# Point mutations in a minibinder against a PadR family regulator

The target is a PadR family transcriptional regulator from Actinomycetota, or possibly one domain of it. Its binding site centres on a helix, flanked by part of a second helix and by strands bearing arginine and tyrosine side chains.

Target sequence: MTEQALYILASLARAECHGYGISRDAEELSGGRVRLTAGTLYGALNRLTADGLVEPAGEREVQGRRRRYYRITAAGSAALAEEVERLRSTAAVLGARVRTAPA

Starting sequence of the 90-residue binder: SDEEYLREIRQQSEALADKSLNRRLPDPELQRALREARERFADDPRKSADEVRRIMERFRLTPEQRRLLEDFLSMHEDMLDWLERERRRQ

This is the structural model for those sequences.
């Protein structure tokens, strides 16, 4: 799973959201490392939707505009949980090497 | 700038060639038609979207395949709206 996909799913796991809002959440959650342009965001959303990890969640009016919302699916939640566990295990293994590395 | 705008358009249009979408749309003639639409109208995203709609009329799509392409077109429109706002700020 790409880092972009990871933070998009993480944003939608908290709450369904529109594209620009997802981009802002991803940037905040990543400490600024994941900055999604419009093309990159919607390209990633297309891939996640085609894979069944994200789905449309209707339209809502936000600041006088109708915006399309997206939500994580059950499959998306499972994929996110699996990736988080993979990252946790990796961090544990690599953390041991950092603690034993020369200063 | 106009170069940044066109680059963003091209990046999103790459989704039509993406393996995730193509796995769901396995017809090679459909894939070819979608690729040609992307290439022919790379600098005109509204015409590109119109051509995808025309392709959807030409091919026999399952309800799932139709939904996938409608979702793509909706996301394309959302992206264009975002990019137009950014372009006006420049």
């Amino acid at each position: 799973m790409t880092e972009q996909a990871l933070y998009i799913l993480a944003s939608l796991a908290r709450a369904e959201c529109h594209g620009y809002g997802i981009s802002r959440d991803a940037e905040e959650l990543s400490g600024g490392r994941v900055r999604l342009t419009a093309g990159t965001l919607y390209g990633a959303l297309n891939r996640l939707t085609a894979d069944g990890l994200v789905e449309p969640a209707g339209e809502r009016e936000v600041q006088g505009r109708r915006r399309r919302y997206y939500r994580i699916t059950a499959a998306g939640s499972a994929a996110l949980a699996e990736e988080v566990e993979r990252l946790r295990s990796t961090a544990a293994v690599l953390g041991a090497r950092v603690r034993t590395a020369p200063a | 700038s106009d170069e940044e705008y066109l680059r963003e358009i091209r990046q999103q249009s790459e989704a039509l060639a993406d393996k995730s979408l193509n796995r769901r749309l396995p017809d090679p003639e459909l894939q070819r038609a979608l690729r040609e639409a992307r290439e022919r109208f790379a600098d005109d995203p509204r015409k590109s979207a119109d051509e995808v709609r025309r392709i959807m009329e030409r091919f026999r799509l399952t309800p799932e395949q139709r939904r996938l392409l409608e979702d793509f077109l909706s996301m394309h429109e959302d992206m264009l709206d975002w990019l137009e706002r950014e372009r006006r700020r420049q």

All structures and binding effects described here are computational predictions, not experimental results. Each mutant carries one binder mutation and is compared with the template, the best design up to that point, which is initially the starting sequence.

## 1. Glu8Thr

Glu8, in binder helix 1, hydrogen-bonds to target Thr37 and the Gly39 backbone. Due to Glu8Thr, the predicted interaction is undermined. Threonine makes no steady contact and the binder shifts, with its Gln12 now bonding to Gly39. The short, branched side chain probably cannot reach the same partners. The template is unchanged.

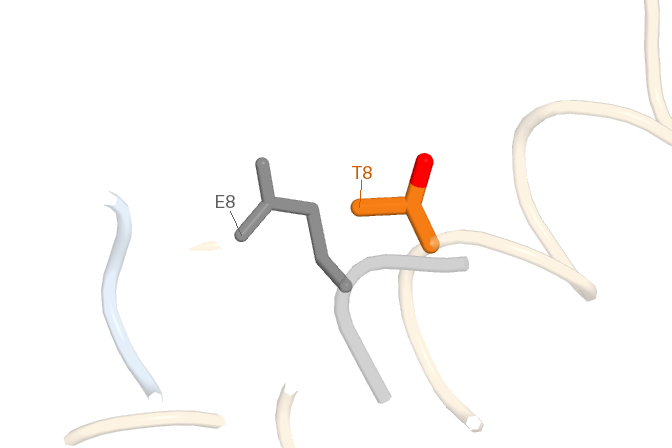
Glu8Thr, with the old binder overlaid on the new pose and no target residue near enough to draw; close-ups show old side chains in gray, new ones in orange and target residues in blue. Dashes in these pictures mark polar contacts in a single prediction; only those that persist from model to model count as bonds in the text.

## 2. Gln12Leu

Gln12, in binder helix 1, rests against target Tyr42. If given Gln12Leu, the binder is expected to bind far worse. Leucine still meets Tyr42, but binder Ala15, Asp18 and Ser20 lose contacts with target Asn46, Arg47 and Asp51, respectively. Its different shape may unsettle the neighbouring interface, and Gln12 is retained.

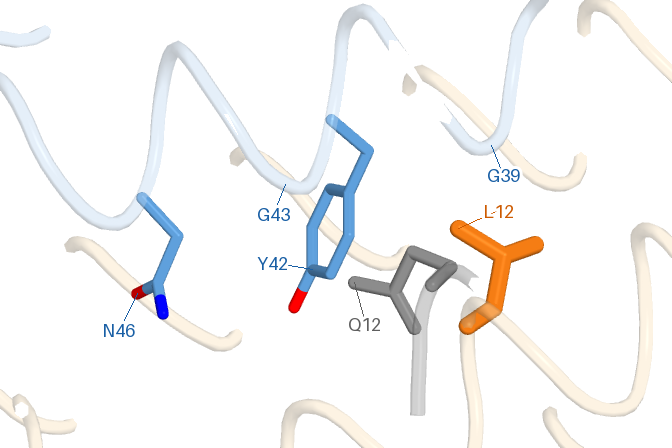
Gln12Leu with target Gly39, Tyr42, Gly43 and Asn46.

## 3. Met75Leu

Met75, in binder helix 5, lies among target Tyr42, Leu45, Asn46, Thr49 and Tyr70. According to the structural model, Met75Leu decreases binding. Leucine keeps these partners except Thr49, suggesting that hydrophobicity alone cannot replace the reach of methionine's flexible chain. The template keeps Met75.

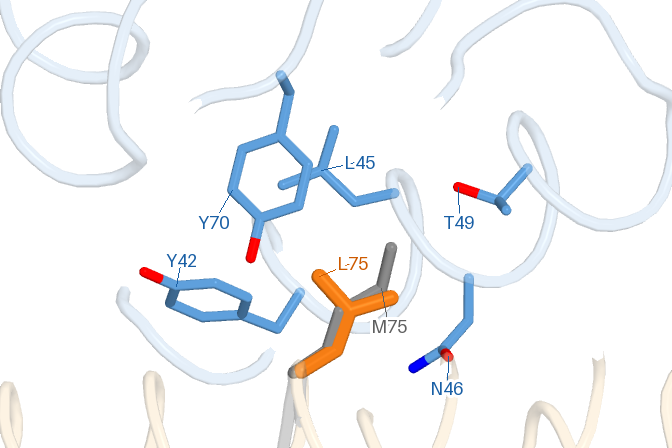
Met75Leu with target Tyr42, Leu45, Asn46, Thr49 and Tyr70.

## 4. Leu21Trp

Leu21, in binder helix 2, only grazes target Ala50. Introduced into the binder, Leu21Trp gives a lower predicted affinity. Tryptophan finds no lasting partner, and the binder docks differently. The marginal original contact does not explain this result. The mutation is dropped.

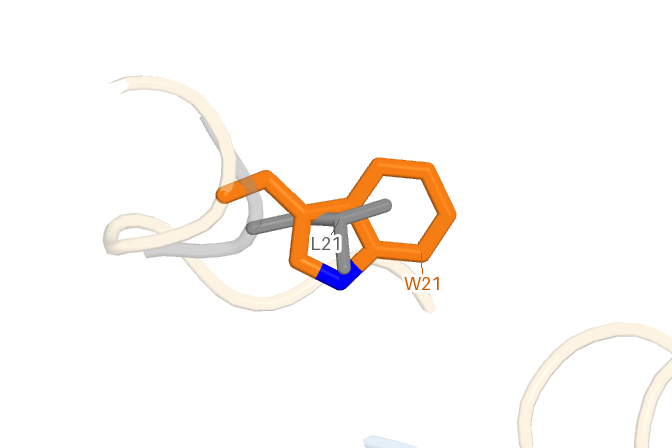
Leu21Trp, with the old binder overlaid on the new pose and no target residue within drawing range.

## 5. Asp78Gly

Asp78, in binder helix 5, forms a salt bridge with target Arg68, hydrogen-bonds to Tyr70 and touches Tyr42. Due to Asp78Gly, the modelled interaction is severely undermined. No reliable pose emerges. Glycine removes the carboxylate that serves both polar partners and may also loosen the helix. Asp78 stays.

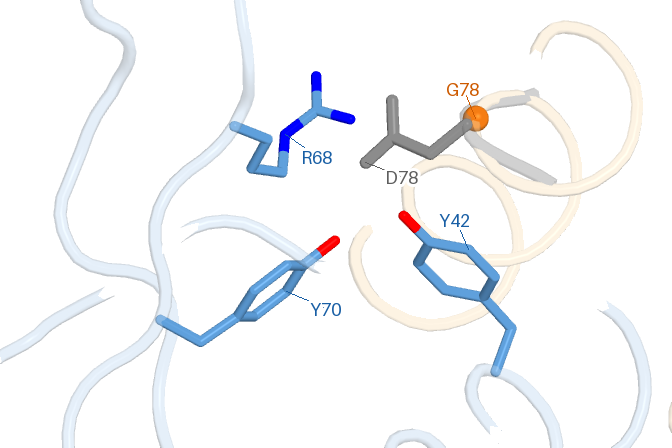
Asp78Gly placed on the template's pose, with target Tyr42, Arg68 and Tyr70.

## 6. Leu83Phe

Leu83, in binder helix 5, sits against target Ala38. With Leu83Phe, the binder is predicted to bind much worse. It adopts another pose, in which phenylalanine just brushes target Tyr20. The ring probably fits the space beside Ala38 poorly. The template stands.

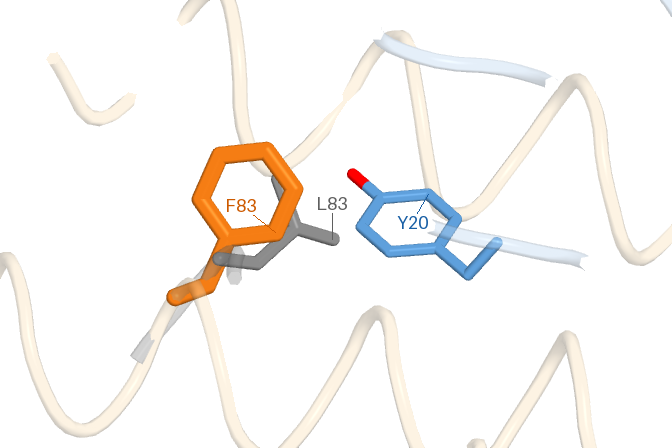
Leu83Phe near target Tyr20, with the old binder overlaid on the new pose.

## 7. Met75Val

Met75Val shortens the binder side chain that spans target Tyr42, Leu45, Asn46, Thr49 and Tyr70. In the structural model, the mutation sharply decreases binding. The binder cannot be placed with confidence. Valine is shorter than leucine and fares worse, consistent with a need for reach, and its β-branching also suits helices poorly. Met75 is retained.

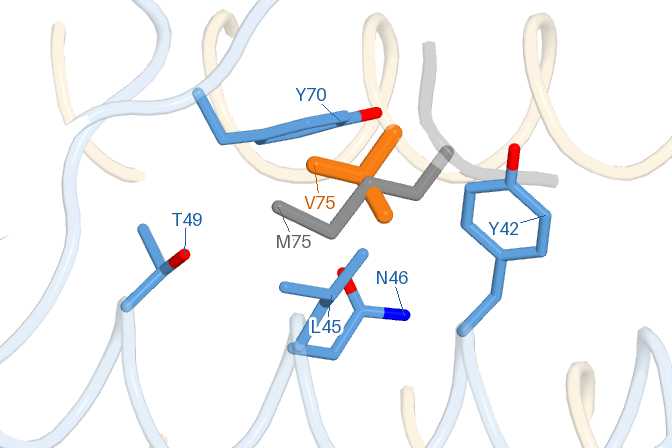
Met75Val with target Tyr42, Leu45, Asn46, Thr49 and Tyr70.

## 8. Ser20Trp

Ser20, in binder helix 2, lies against target Arg47 and hydrogen-bonds to Asp51. Introducing Ser20Trp leaves the predicted affinity badly compromised. No dependable docking is found. The indole is probably too large for this close approach, and the serine hydroxyl is lost. The mutant is set aside.

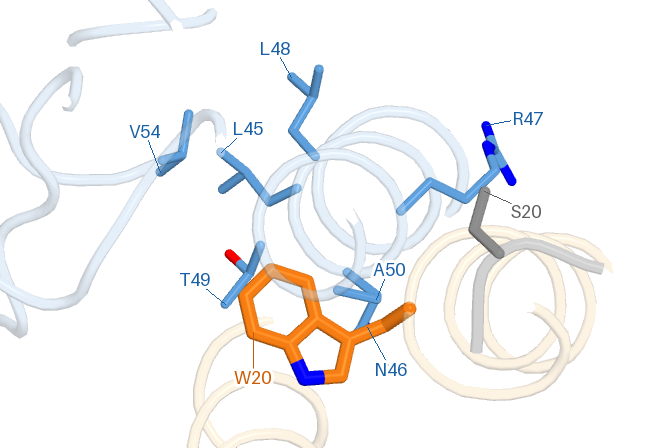
Ser20Trp placed on the template's pose, with target residues including Asn46, Arg47 and Ala50.

## 9. Met79Tyr

Met79, in binder helix 5, covers target Ala38, Gly39 and Tyr42. Owing to Met79Tyr, the computed interaction is greatly weakened. The pose becomes uncertain. Alanine and glycine let the binder approach the target backbone closely, which probably suits a pliable chain better than a rigid phenol ring. Met79 stays.

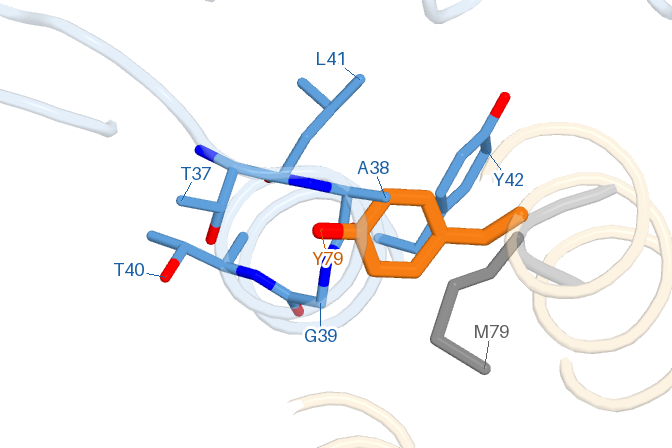
Met79Tyr placed on the template's pose, with target Thr37 through Tyr42.

## 10. Glu8Asn

Glu8Asn replaces the binder carboxylate that bonds to target Thr37 and the Gly39 backbone with a shorter, neutral amide. Given this mutation, the binder is expected to bind far better. Asn8 hydrogen-bonds to Thr37 and to the backbones of both Ala38 and Gly39. Binder Gln11 also gains a bond to Thr37, and binder Glu77 a salt bridge with target Arg68.

Asparagine seems to match the exposed backbone at the start of this target helix better than the longer glutamate or the branched threonine. This mutant becomes the template.

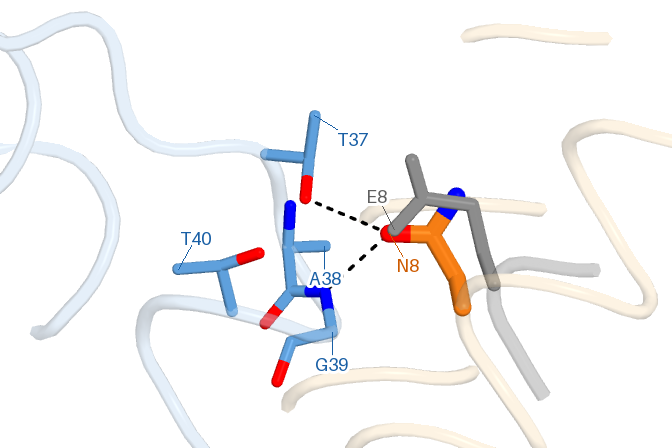
Glu8Asn with target Thr37, Ala38, Gly39 and Thr40.

## 11. Leu21Lys

Leu21Lys puts a charge where the binder lightly touches target Ala50. According to the model, it strongly decreases binding. Lysine holds no steady contact, the pose shifts, and binder Asn8 loses its hydrogen bonds to the target. As with tryptophan, local contacts offer little explanation; leucine may instead support the binder's own fold. The Glu8Asn template stands.

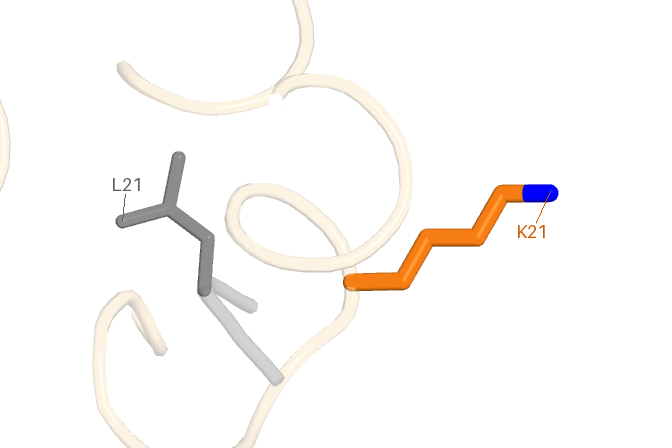
Leu21Lys, with the old binder overlaid on the new pose and no target residue close enough to show.

## 12. Arg24Tyr

Arg24, in binder helix 2, hydrogen-bonds to the backbone of target Ala50. Once introduced, Arg24Tyr gives a much poorer predicted affinity. Tyrosine also bonds to that backbone, but the pose shifts, separating binder Ala15 from target Asn46 and binder Ser20 from target Arg47 and Asp51. Accommodating the stiff ring may come at these neighbours' expense. Arg24 is kept.

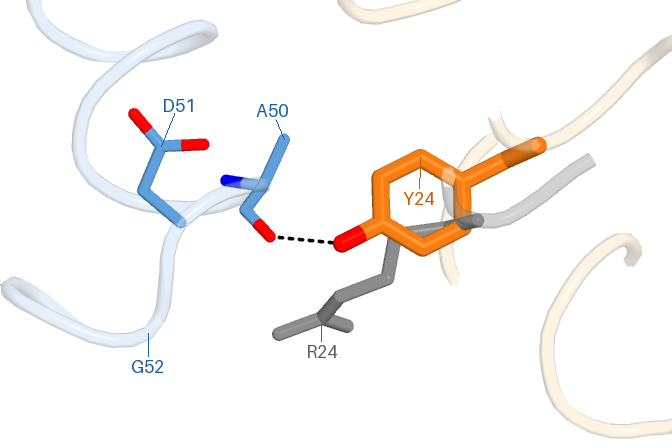
Arg24Tyr with target Ala50, Asp51 and Gly52.

## 13. Ser20Glu

Ser20Glu places a negative charge at the binder position touching target Arg47 and Asp51. Due to this mutation, the predicted interaction is heavily undermined. In a shifted pose, glutamate forms a salt bridge with Arg47 but lies near the like-charged Asp51. Repulsion, added bulk and the missing hydroxyl probably outweigh the new pairing. The template is unchanged.

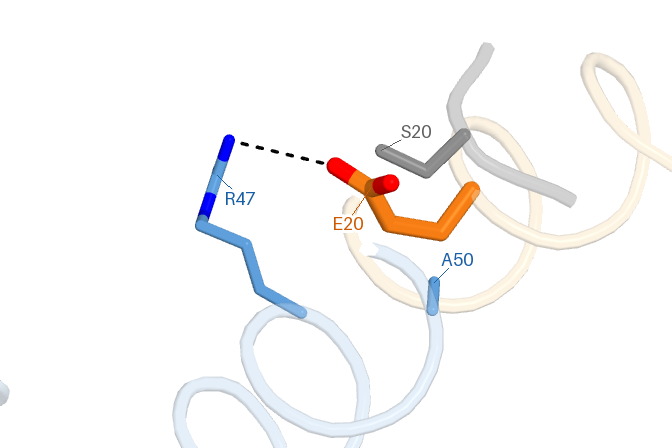
Ser20Glu near target Arg47 and Ala50, with the old binder overlaid on the new pose.

## 14. Ser20Phe

Ser20Phe exchanges the same binder serine, beside target Arg47 and Asp51, for a nonpolar ring. With this mutation, the binder is predicted to bind far worse. No convincing pose results. Together with the tryptophan and glutamate mutants, this suggests a need for a small hydrogen-bond donor. Ser20 stays.

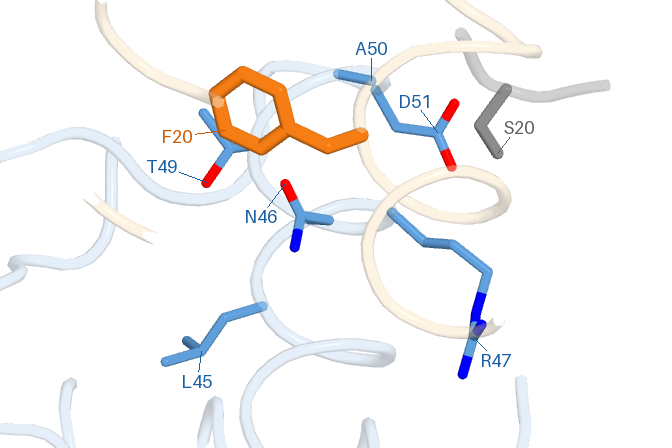
Ser20Phe placed on the template's pose, with target residues including Arg47, Ala50 and Asp51.

## 15. Gln11Lys

Gln11, in binder helix 1, hydrogen-bonds to target Thr37 and Thr40 and touches Gly39. According to the structural model, Gln11Lys increases binding. Lysine gives up those hydrogen bonds and lies along Gly39 and Thr40. Its long aliphatic stem may suit this shallow surface, although the contacts alone do not account for the gain. The mutation joins Glu8Asn in the template.

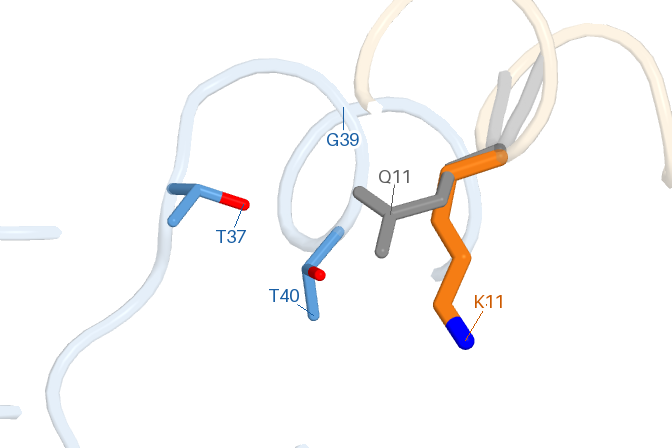
Gln11Lys with target Thr37, Gly39 and Thr40.

## 16. Leu83Ala

Leu83Ala trims the binder side chain resting on target Ala38 to a methyl group. Introduced into the template, it severely compromises the computed affinity. The binder has no well-defined placement. Since both alanine and phenylalanine fare poorly, the position appears to need a hydrophobic residue of intermediate size. Leu83 is retained.

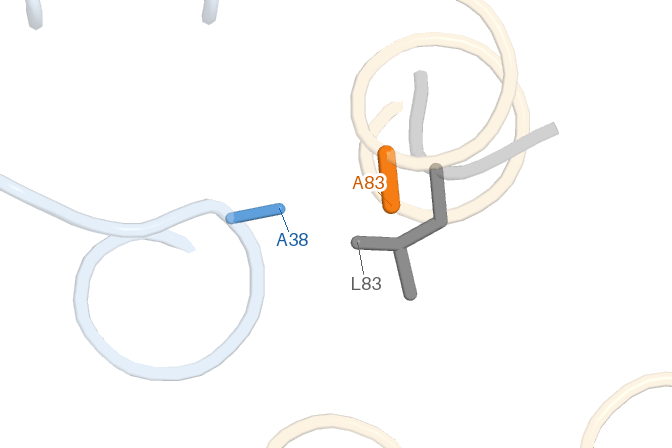
Leu83Ala with target Ala38.

## 17. Trp82Glu

Trp82, in binder helix 5, nestles among target Tyr20, Ser23, Ala38, Leu41 and Tyr42. As a result of Trp82Glu, the modelled interaction is much weaker. The binder docks differently, with glutamate touching only Tyr20. A smaller, charged side chain presumably cannot replace the indole in this largely nonpolar pocket. Trp82 stays.

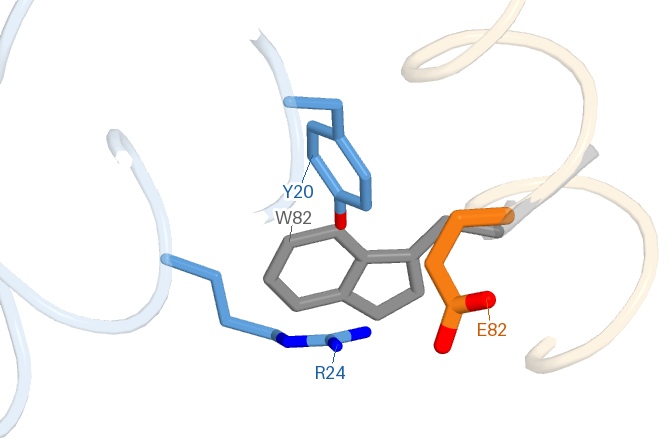
Trp82Glu near the target's Tyr20 and Arg24, with the old binder overlaid on the new pose.

## 18. Phe72His

Phe72, in binder helix 5, makes only glancing contact with target Asn46 in the current template. If given Phe72His, the binder is expected to bind much worse. Histidine gains a hydrogen bond to Asn46, while binder Ser20 loses its packing against target Arg47. These small changes hardly explain the loss, which may reflect poorer packing within the binder. The mutation is not adopted.

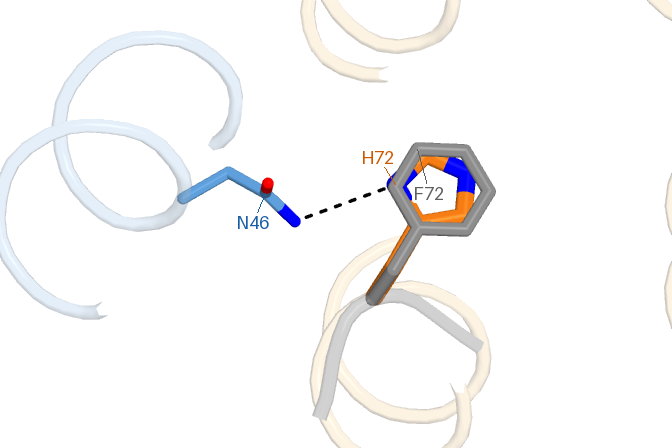
Phe72His with target Asn46.

## The best design and what the predictions favor

The highest-ranked design combines Glu8Asn and Gln11Lys. Its interface is modelled with confidence, and it is predicted to bind far better than the starting sequence.

Final sequence: SDEEYLRNIRKQSEALADKSLNRRLPDPELQRALREARERFADDPRKSADEVRRIMERFRLTPEQRRLLEDFLSMHEDMLDWLERERRRQ

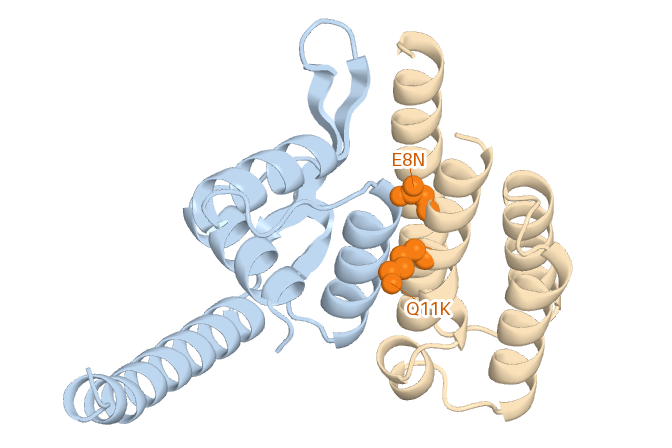
The final complex, with the target in pale blue, the binder in pale orange and the side chains from Glu8Asn and Gln11Lys as orange spheres.

The predictions favor a hydrophobic centre on binder helix 5, built around target Tyr42. It comprises flexible methionines at positions 75 and 79, a large aromatic at 82 and a medium-sized aliphatic residue at 83. Beside them, binder Asp78 supplies a carboxylate for target Arg68 and Tyr70.

Polar residues are favored on either side. At the start of the target's central helix, these are a short amide at binder position 8 to bond with the backbone, lysine at 11 and glutamine at 12. At its other end, they are serine at binder position 20 for target Asp51 and arginine at 24 for the backbone of target Ala50.

The predictions disfavor aromatic rings at binder positions 20, 24, 79 and 83, shorter side chains at 75, 78, 82 and 83, and a negative charge beside target Asp51. They also favor keeping binder Leu21 and Phe72, although both scarcely meet the target. A new salt bridge or hydrogen bond is not enough to improve predicted binding, so each mutation is best judged by its effect on the whole interface.